# Reading a nanobody interface on DNA damage-inducible protein I

Target, DNA damage-inducible protein I from Budviciaceae: MRVEITIDKRNQKQLPSDGLAVVENELQERLSKKYPGTGIRVRFSSATSISVTGGSKDQSAAVNKIVEQMFEESEEWMSN

Starting nanobody, numbered sequentially along the chain: EVQLVESGGGLVQPGGSLRLSCAASDYTDSFLNVGWYRQAPGKGREFVAAILFLGVTRYADSVKGRFTISRDNSKNTVYLQMNSLRAEDTAVYYCAAKRLTPGSPYYWGQGTQVTVSS

Co-folded model of the target and the binder:
């Protein structure tokens, strides 16, 4: 299973230093128990999106929910 | 500071449709969430719908299947398509948003009146 998150480059100012790595590390931590070995990529682009490939429909839905919840909890892990 | 401007309210008959717009002074996909809330006379403000940072949508049970939230990144605008309107949908509709930055407050528009009356 692979997860790619693109973040609109206009958001770079709102993210901490190394913000892409911070997002990638947090997602890796949240997925490590249930979906070990999931490839994760986070990059800037012209639009914000998520793409989940190589999983079942139910797995993709679960990952989307985990990522959404991760961003709703950003005060817990996106310091600085 | 974020400015949110609602438009598209008005008077409509039961069963009719309206489309509300929420234009942001900056950009809508930079917000953790953008949502619609409504307040009827003598009642508290209630959640209607939201679109989250990565595009997931959420709806109050009372509007599911009738209302659709969407966004247009090219126009920095979030829309609420309201179909099959009922008298109980009558309210002032507010757009609200929270930035991605941790600790961001909610920013609120001034509201747009929706009146569903025969």
């Amino acid at each position: 299973m692979r997860v790619e998150i693109t973040i609109d480059k206009r958001n770079q100012k709102q993210l901490p230093s190394d913000g892409l790595a911070v997002v990638e590390n947090e997602l890796q931590e949240r997925l490590s128990k249930k979906y070990p070995g999931t490839g994760i990529r986070v990059r800037f682009s012209s639009a914000t999106s998520i793409s989940v490939t190589g999983g079942s429909k139910d797995q993709s839905a679960a990952v989307n929910k985990i990522v959404e919840q991760m961003f709703e909890e950003s005060e817990e892990w996106m310091s600085n | 500071e974020v400015q949110l401007v609602e438009s598209g309210g008005g008077l409509v008959q039961p069963g009719g449709s309206l489309r509300l717009s929420c234009a942001a002074s900056d950009y809508t996909d930079s917000f953790l969430n953008v949502g619609w809330y409504r307040q009827a006379p003598g009642k508290g403000r209630e959640f209607v719908a939201a679109i989250l940072f990565l595009g997931v949508t959420r709806y109050a049970d009372s509007v599911k299947g009738r209302f659709t939230i969407s966004r247009d990144n090219s126009k920095n605008t979030v829309y609420l398509q309201m179909n099959s309107l009922r008298a109980e949908d009558t309210a002032v509709y507010y757009c609200a948003a929270k930035r991605l930055t941790p600790g961001s407050p909610y920013y609120w528009g001034q509201g747009t009146q929706v009146t569903v009356s025969s």

Every structure and every binding outcome described here is a computer prediction, not a laboratory measurement.

## Glutamine at 27, tyrosine at 30, asparagine at 103

In the starting design, binder Tyr27 (CDR1) rests on the target's Arg10, Ser30 (CDR1) just reaches Asn11 and Gln14, and the backbone of Gly103 (CDR3) hydrogen-bonds to Glu75. Should I prioritize glutamine in place of Tyr27, tyrosine in place of Ser30 and asparagine in place of Gly103 when choosing which binders to make?

No, deprioritize this variant; predicted binding falls, and the starting design remains the best so far. The modelled complex is too uncertain to show new contacts, so the loss can't be pinned on any one change.

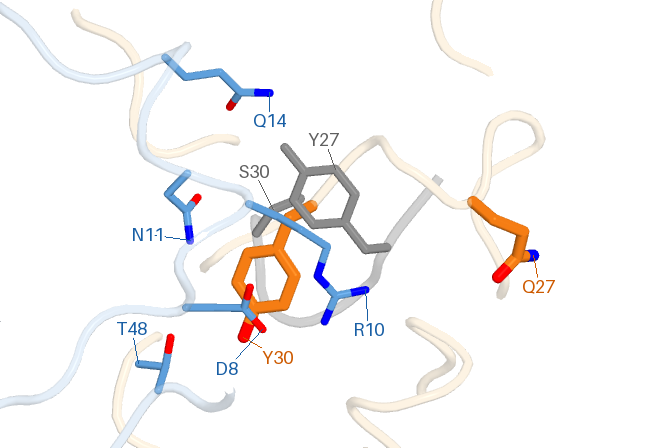
Tyrosine in place of Ser30 and glutamine in place of Tyr27 (old side chains gray, new ones orange), near the target's Arg10, Asn11 and Gln14 (blue). Here and below, any dashes link polar atoms that lie close in one sampled model; the text follows the consensus of the predictions, so the two can differ.

## Isoleucine at 27, arginine at 52, tryptophan at 100

Binder Tyr27 rests on the target's Arg10, Leu52 (CDR2) on Glu68, and Leu100 (CDR3) on Asn11 and Phe71. Is the variant with isoleucine in place of Tyr27, arginine in place of Leu52 and tryptophan in place of Leu100 an upgrade?

No, more of a sidegrade: predicted binding is about the same, and the best design so far stands. Ile27 only grazes Arg10, while Arg52 forms salt bridges with Glu68 and Glu72. Trp100 spreads over Ile7, Leu15, Phe71 and Met78 and hydrogen-bonds to Asn11. The contacts don't explain why so much new contact brings no gain.

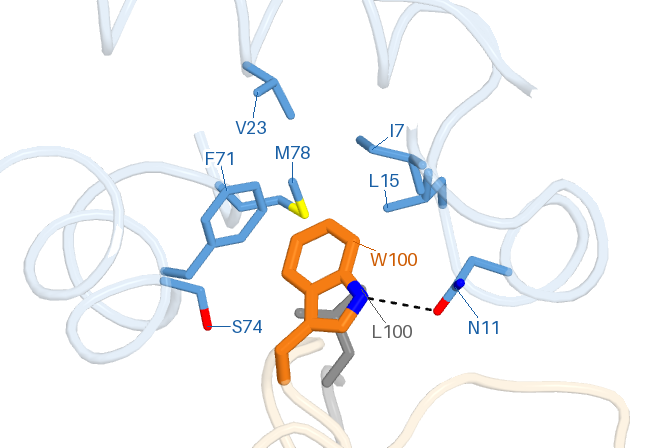
Tryptophan in place of Leu100, with the target's Ile7, Asn11, Leu15, Phe71 and Met78.

## Leucine at 27, histidine at 29

Tyr27 still rests on the target's Arg10. Its CDR1 neighbor Asp29 forms a salt bridge with Arg10 but also sits close to Asp8, a like charge. Would leucine in place of Tyr27 and histidine in place of Asp29 likely compromise the hold of the binder on the target?

Unlikely; the predicted hold stays about the same, and neither change is carried forward. Leu27 has no steady contact, while His29 packs against Asp8 and Arg10 and its backbone hydrogen-bonds to Asn11. Perhaps losing the salt bridge is offset by easing the repulsion from Asp8.

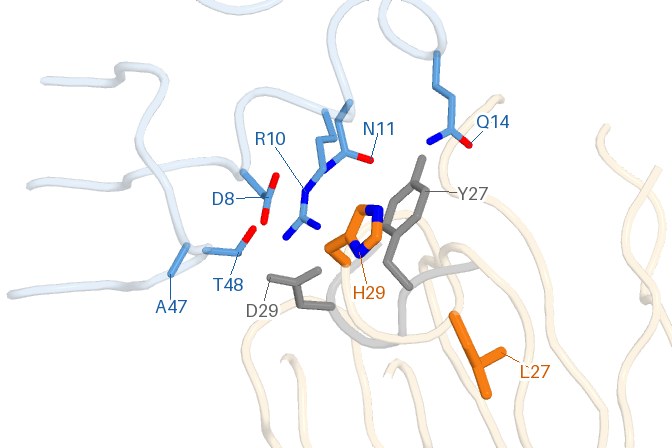
Histidine in place of Asp29 and leucine in place of Tyr27, near the target's Asp8, Arg10 and Asn11.

## Leucine at 53, phenylalanine at 54

In CDR2, binder Phe53 touches the target's Thr48 and Phe71, and Leu54 touches Ile50, Val67 and Phe71. I'm tempted to drop the variant with leucine in place of Phe53 and phenylalanine in place of Leu54 from the panel. Would that mean missing a better binder?

Yes, keep it; it is predicted to bind better, and both changes join the best design so far. Leu53 keeps its predecessor's contacts. Phe54 keeps all of Leu54's and adds Ile5, Thr48 and Ser49, so the larger aromatic side chain probably fills this mostly nonpolar site more fully.

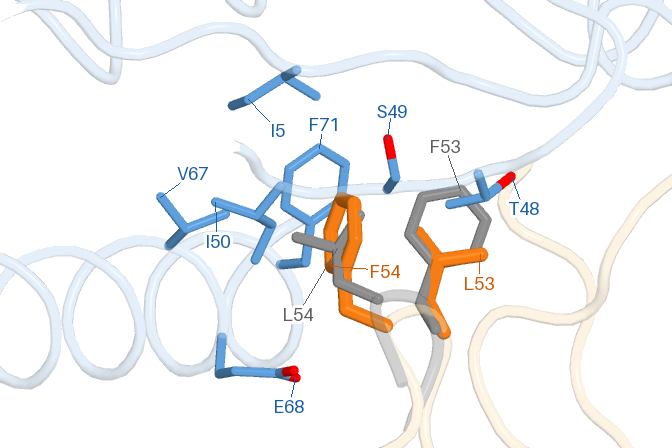
Phenylalanine in place of Leu54 and leucine in place of Phe53, with the target's Ile5, Thr48, Ile50, Val67 and Phe71.

## Alanine at 54, aspartate at 55

Binder Phe54 now covers the target's Ile5, Thr48, Ser49, Ile50, Val67 and Phe71; neighboring Gly55 has no steady contact. Should I prioritize alanine in place of Phe54 and aspartate in place of Gly55?

No, deprioritize this variant; binding is predicted to fall, and Phe54 and Gly55 stay. The binder settles differently on the target. Ala54 touches Ile7 and makes backbone hydrogen bonds to Asn11, Gln14 and Thr48, while Asp55 hydrogen-bonds to Asn11. The likely cost is the nonpolar surface lost with the phenylalanine ring.

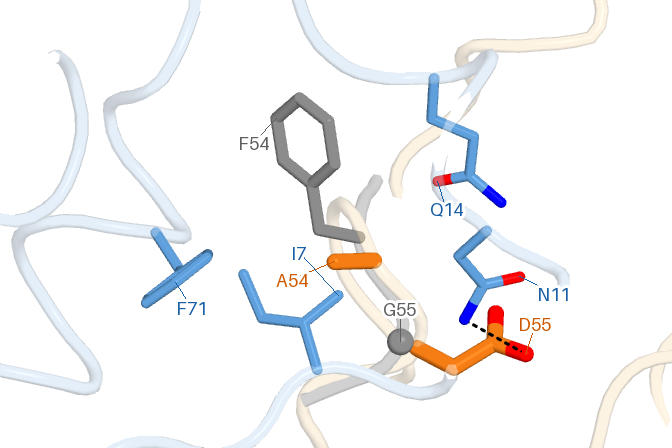
Alanine in place of Phe54 and aspartate in place of Gly55, the old binder laid onto the new pose, with the target's Ile7, Asn11, Gln14 and Phe71.

## Leucine at 30, leucine at 54

The backbone of binder Ser30 hydrogen-bonds to the target's Asn11, and Phe54 fills its site from Ile5 to Phe71. Is the variant with leucine in place of both Ser30 and Phe54 an upgrade?

No, a downgrade in predicted binding; the best design so far is unchanged. Leu30 keeps the backbone bond and also packs against Asn11, but Leu54 holds only Ser49 and Phe71, and Leu100 loses Asn11. The smaller side chain at 54 probably leaves its site underfilled, though the two changes came together.

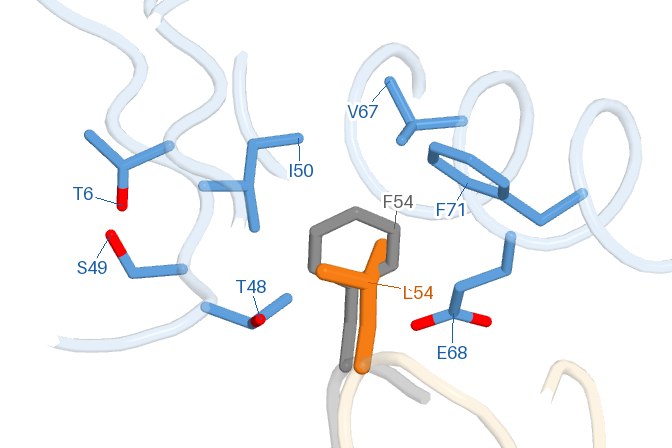
Leucine in place of Phe54, with the target's Thr48, Ser49, Ile50, Val67 and Phe71.

## Lysine at 58, threonine at 102

Binder Arg58 (CDR2) forms a salt bridge with the target's Glu72, and Pro102 (CDR3) packs against Met78 and Ser79. Would lysine in place of Arg58 and threonine in place of Pro102 likely compromise the hold of the binder on the target?

Yes, likely compromising it: predicted binding is worse, and neither change is kept. Lys58 preserves the salt bridge, and Phe54 gains a backbone hydrogen bond to Glu68. Thr102 makes only light contact with Glu75, Met78 and Ser79, so the more polar residue there is the likelier weakness, though not an isolated one.

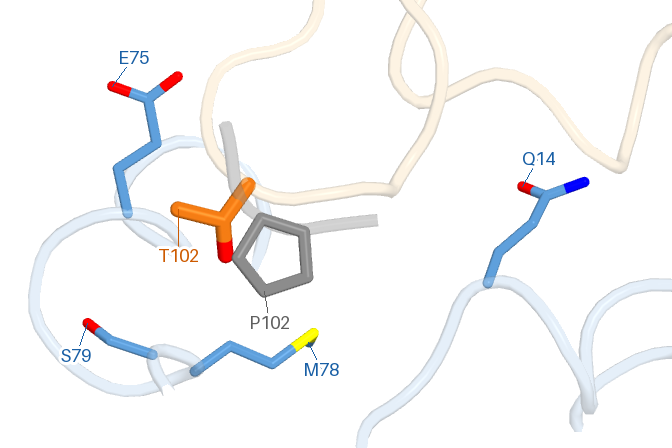
Threonine in place of Pro102, with the target's Glu75, Met78 and Ser79.

## Phenylalanine at 27, leucine at 54, leucine at 102

Binder Tyr27 rests on the target's Arg10, Phe54 on the stretch from Ile5 to Phe71, and Pro102 on Met78 and Ser79. I'm tempted to drop the variant with phenylalanine in place of Tyr27, leucine in place of Phe54 and leucine in place of Pro102. Would that mean missing a better binder?

No, drop it; predicted binding declines sharply, and the best design so far holds. No reliable contacts can be read from the model. Leucine's smaller size at 54 may contribute, but three changes share the loss.

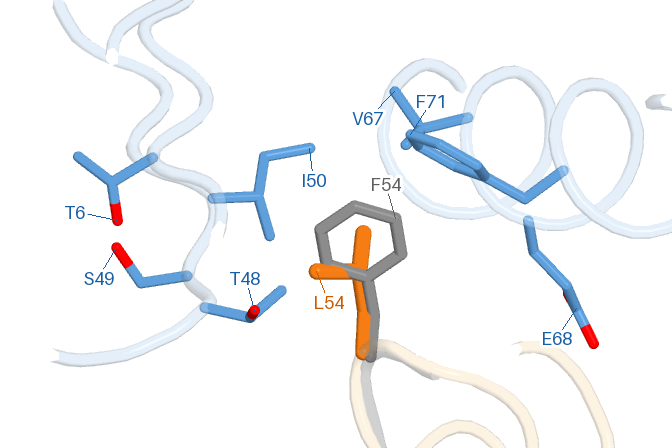
Leucine in place of Phe54, with the target's Thr48, Ser49, Ile50, Val67 and Phe71.

## Tyrosine at 30, aspartate at 100

Binder Ser30 offers its backbone hydrogen bond to the target's Asn11, and Leu100 packs among Asn11, Leu15, Phe71 and Met78. Should I prioritize tyrosine in place of Ser30 and aspartate in place of Leu100?

No, deprioritize this variant; binding is predicted to fall steeply, so Ser30 and Leu100 remain. The new complex isn't modelled clearly enough to compare contacts. A likely factor is the negative charge of aspartate among largely nonpolar neighbors.

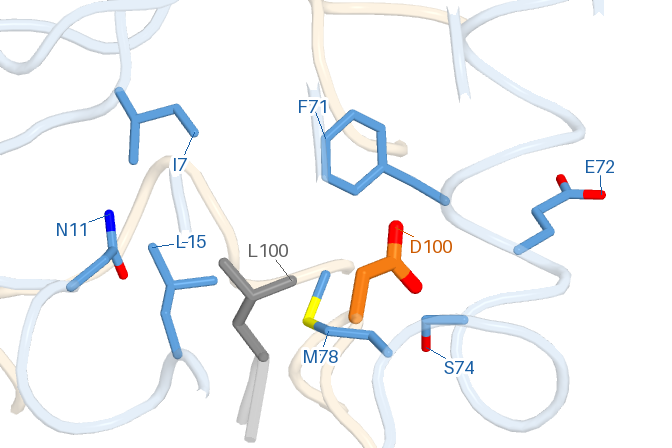
Aspartate in place of Leu100, with the target's Asn11, Leu15, Phe71 and Met78.

## Asparagine at 29, aspartate at 52, alanine at 58

Binder Asp29 now packs against the target's Asn11 and Gln14, Leu52 lies on Glu72, and Arg58 pairs with Glu72. Is the variant with asparagine in place of Asp29, aspartate in place of Leu52 and alanine in place of Arg58 an upgrade?

No, a severe downgrade by prediction; none of the three changes is adopted. The contacts can't be read with confidence. Charge suggests a reason: Asp52 would bring a negative charge toward Glu72, while Ala58 removes the positive one that paired with it.

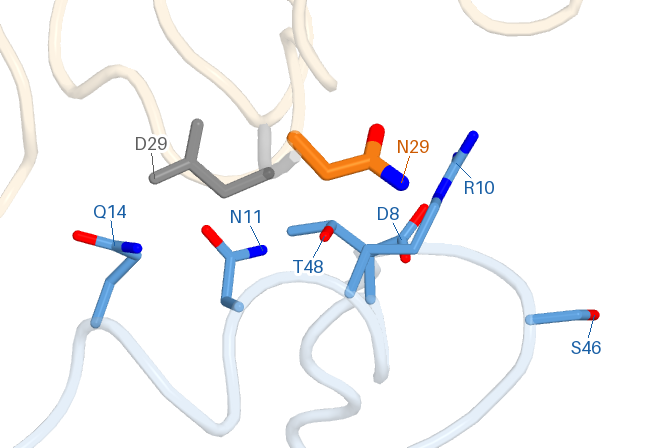
Asparagine in place of Asp29, the variant laid onto the earlier design's pose, with the target's Asp8, Arg10, Asn11 and Gln14.

## Glutamine at 54, isoleucine at 102

Phe54 again fills the site around the target's Ile50, Val67 and Phe71, and binder Pro102 touches Met78 and Ser79. Would glutamine in place of Phe54 and isoleucine in place of Pro102 likely compromise the hold of the binder on the target?

Yes, likely compromising it badly: predicted binding is far worse, and the best design so far stays put. The model gives no trustworthy contacts for the variant. Polar glutamine probably suits the nonpolar site at 54 poorly, but isoleucine's share is unknown.

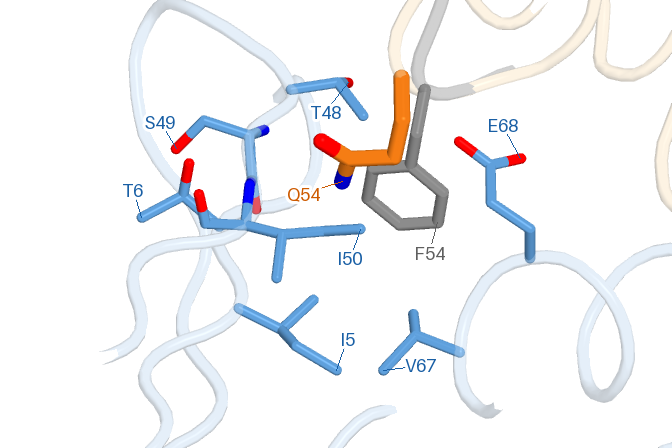
Glutamine in place of Phe54, the variant laid onto the earlier design's pose, with the target's Ile5, Thr48, Ile50 and Val67.

## Arginine at 33, glycine at 56, lysine at 58

Binder Asn33 (CDR1) has no steady contact, Val56 (CDR2) packs against the target's Glu68, and Arg58 pairs with Glu72. I'm tempted to drop the variant with arginine in place of Asn33, glycine in place of Val56 and lysine in place of Arg58. Would that mean missing a better binder?

Yes, keep it; it is predicted to bind better, and all three changes are carried forward. Arg33 forms a new salt bridge with Glu72, Lys58 retains the old one, and the backbone of Gly56 hydrogen-bonds to Glu68. The added positive charge near Glu72 probably helps, though the changes weren't tested apart.

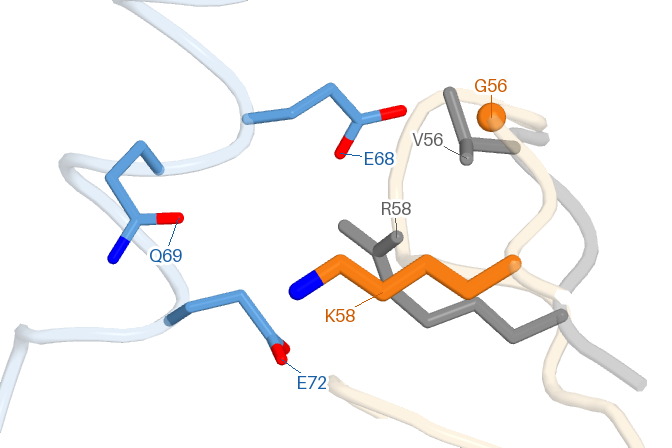
Lysine in place of Arg58 and glycine in place of Val56, with the target's Glu68 and Glu72.

## Proline at 27, lysine at 53

Binder Tyr27 rests on the target's Arg10, and Leu53 packs against Thr48 and Phe71. Should I prioritize proline in place of Tyr27 and lysine in place of Leu53?

No, deprioritize this variant; predicted binding drops heavily, and Tyr27 and Leu53 stay. No dependable contacts emerge from the model. Lysine's charge is probably a poor match for the contact with Phe71, but proline may also contribute.

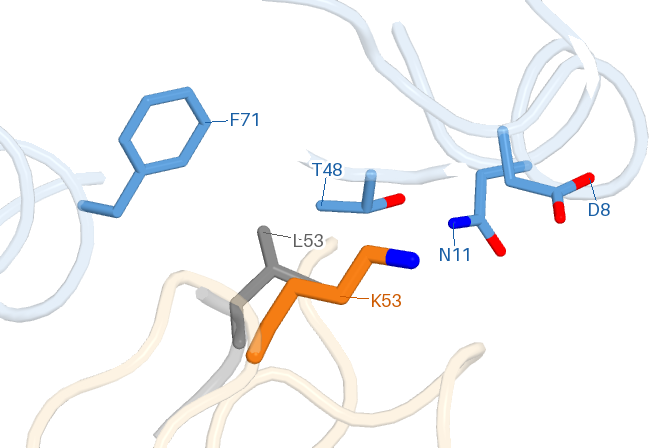
Lysine in place of Leu53, the variant laid onto the earlier design's pose, with the target's Thr48 and Phe71.

## Threonine at 30, arginine at 101

The backbone of binder Ser30 now hydrogen-bonds to the target's Gln14. Thr101 (CDR3) packs on that same Gln14 and hydrogen-bonds to it through both backbone and side chain. Is the variant with threonine in place of Ser30 and arginine in place of Thr101 an upgrade?

Yes, an upgrade in predicted binding; both changes enter the best design so far. Thr30 packs against Asp8 and Arg10, with a backbone hydrogen bond to Asn11. Arg101 keeps its packing on Gln14 but loses the hydrogen bonds, while Arg99 gains contact there. Threonine's slightly larger side chain may help, but the contacts don't settle which change matters.

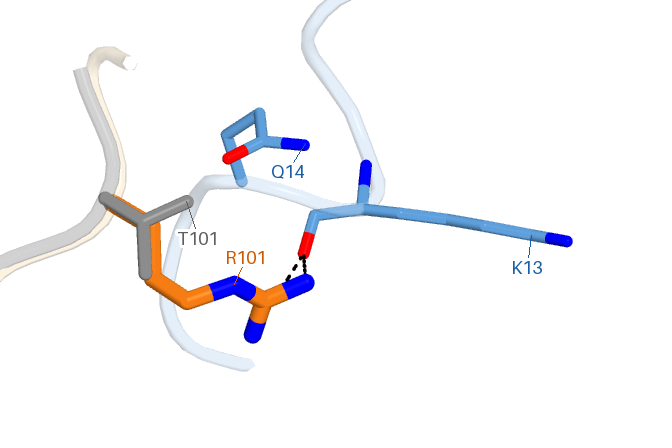
Arginine in place of Thr101, with the target's Lys13 and Gln14.

## Isoleucine at 32, arginine at 53, valine at 103

Binder Leu32 (CDR1) packs against the target's Phe71, Leu53 against Thr48 and Phe71, and the backbone of Gly103 hydrogen-bonds to Glu75. Would isoleucine in place of Leu32, arginine in place of Leu53 and valine in place of Gly103 likely compromise the hold of the binder on the target?

Yes, likely compromising it severely, by prediction; all three original residues are retained. The variant's contacts can't be read reliably. Placing a charged arginine where leucine meets Phe71 is a plausible cause, not an isolated one.

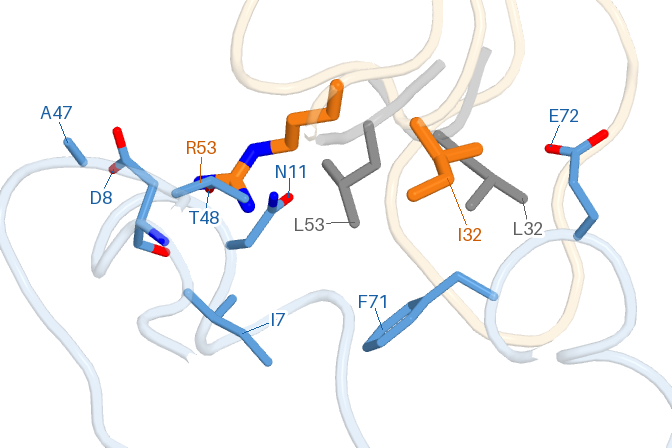
Arginine in place of Leu53 and isoleucine in place of Leu32, the variant laid onto the earlier design's pose, with the target's Thr48 and Phe71.

## Asparagine at 30, tyrosine at 32, serine at 56

Binder Thr30 packs against the target's Asp8 and Arg10 and makes a backbone hydrogen bond to Asn11. Leu32 packs against Phe71, and Gly56 lightly touches Glu68. I'm tempted to drop the variant with asparagine in place of Thr30, tyrosine in place of Leu32 and serine in place of Gly56. Would that mean missing a better binder?

No, drop it; predicted binding is far worse, and the best design so far is kept. Ser56 gains hydrogen bonds to Glu68, but Asn30 only skims Arg10 and Asn11, and Tyr32 trades Phe71 for Glu72. Losing that nonpolar contact with Phe71 may outweigh the polar gain.

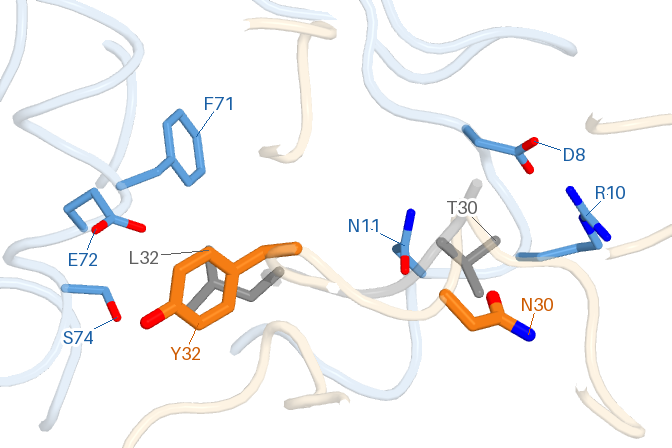
Asparagine in place of Thr30 and tyrosine in place of Leu32, with the target's Asp8, Arg10, Asn11, Phe71 and Glu72.

## Lysine at 30, asparagine at 99

Binder Thr30 packs against the target's Asp8 and Arg10, with its backbone bonded to Asn11, and Arg99 (CDR3) packs on Gln14. Should I prioritize lysine in place of Thr30 and asparagine in place of Arg99?

No, deprioritize this variant; binding is predicted to fall, and Thr30 and Arg99 remain. Lys30 makes only slight contact with Arg10 and Asn11, and Asn99 only slight contact with Gln14. Lysine probably meets repulsion from the like-charged Arg10, while asparagine is shorter than arginine.

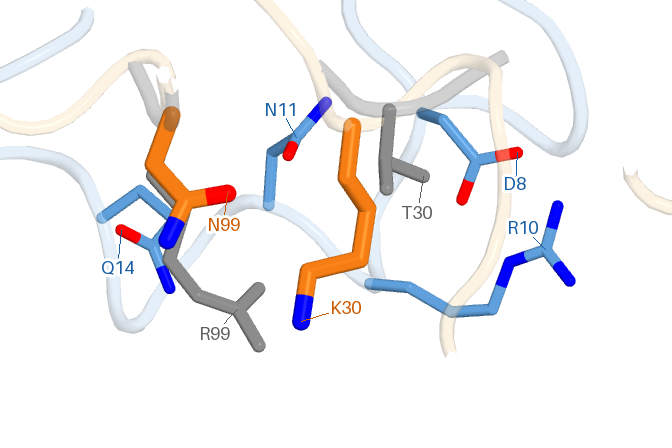
Lysine in place of Thr30 and asparagine in place of Arg99, with the target's Asp8, Arg10, Asn11 and Gln14.

## Methionine at 52, histidine at 54, tryptophan at 100

Binder Leu52 packs against the target's Glu68 and Glu72, Phe54 fills its site from Ile5 to Phe71, and Leu100 touches Asn11, Leu15 and Phe71. Is the variant with methionine in place of Leu52, histidine in place of Phe54 and tryptophan in place of Leu100 an upgrade?

No, a marked downgrade in predicted binding; none of these changes is taken up. The modelled contacts are too unsure to interpret. Histidine is smaller and more polar than phenylalanine, a likely handicap at 54, but the other changes could contribute.

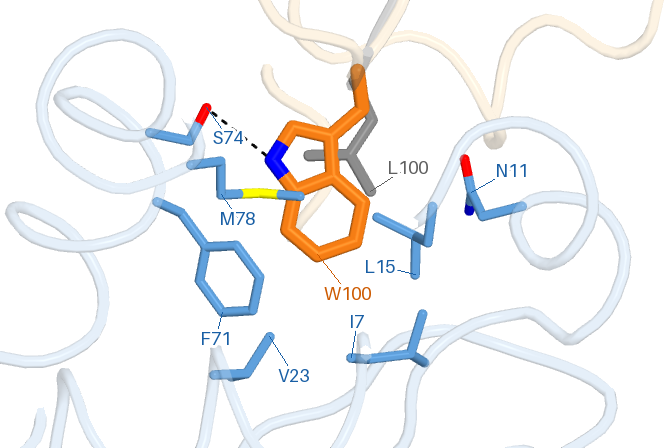
Tryptophan in place of Leu100, with the target's Ile7, Asn11, Leu15, Phe71 and Met78.

## The overall best design

The overall best is the design carrying Thr30, Arg33, Leu53, Phe54, Gly56, Lys58 and Arg101, predicted to bind far better than the starting nanobody.

Final nanobody: EVQLVESGGGLVQPGGSLRLSCAASDYTDTFLRVGWYRQAPGKGREFVAAILLFGGTKYADSVKGRFTISRDNSKNTVYLQMNSLRAEDTAVYYCAAKRLRPGSPYYWGQGTQVTVSS

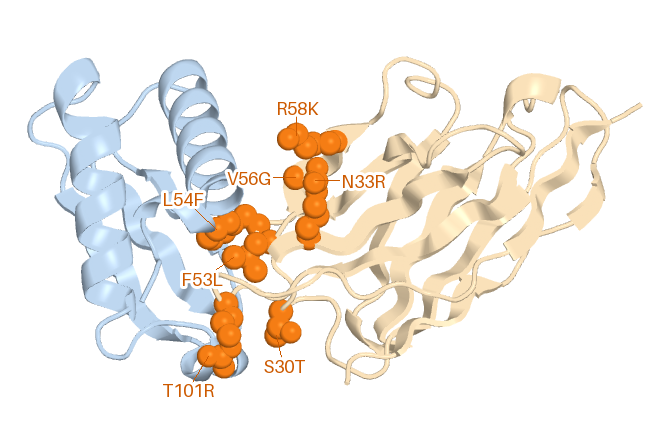
The whole final complex, target pale blue and binder pale orange, with side chains that differ from the start as orange spheres.

## What this target wants from a binder

The predictions favor a nonpolar center. Binder position 54 wants phenylalanine against the target's Ile5, Ile50, Val67 and Phe71; leucine, alanine, glutamine and histidine there all belong to losing variants. Leucine is favored at 32, 53 and 100, around Phe71. Avoid lysine or arginine at 53 and aspartate at 100. Tryptophan at 100 is uncertain: neutral in one combination, part of a heavy loss in another.

Around that center, the predictions favor positive charge facing the target's acidic residues: arginine at 33 and lysine at 58 toward Glu72, and Lys98 toward Glu75. Lysine at 58 appears in both a losing and a winning variant, so its partners matter. Avoid aspartate at 52, close to Glu68 and Glu72.

At the edges, threonine suits position 30, where tyrosine, leucine, asparagine and lysine all appear in losing variants. Keep proline at 102 beside Met78 and glycine at 103, whose backbone bonds to Glu75; every replacement tried at either belongs to a losing variant. Position 27 looks more forgiving, since isoleucine and leucine each appear in a neutral variant. Most changes were tested together, so these are preferences to test, not settled rules.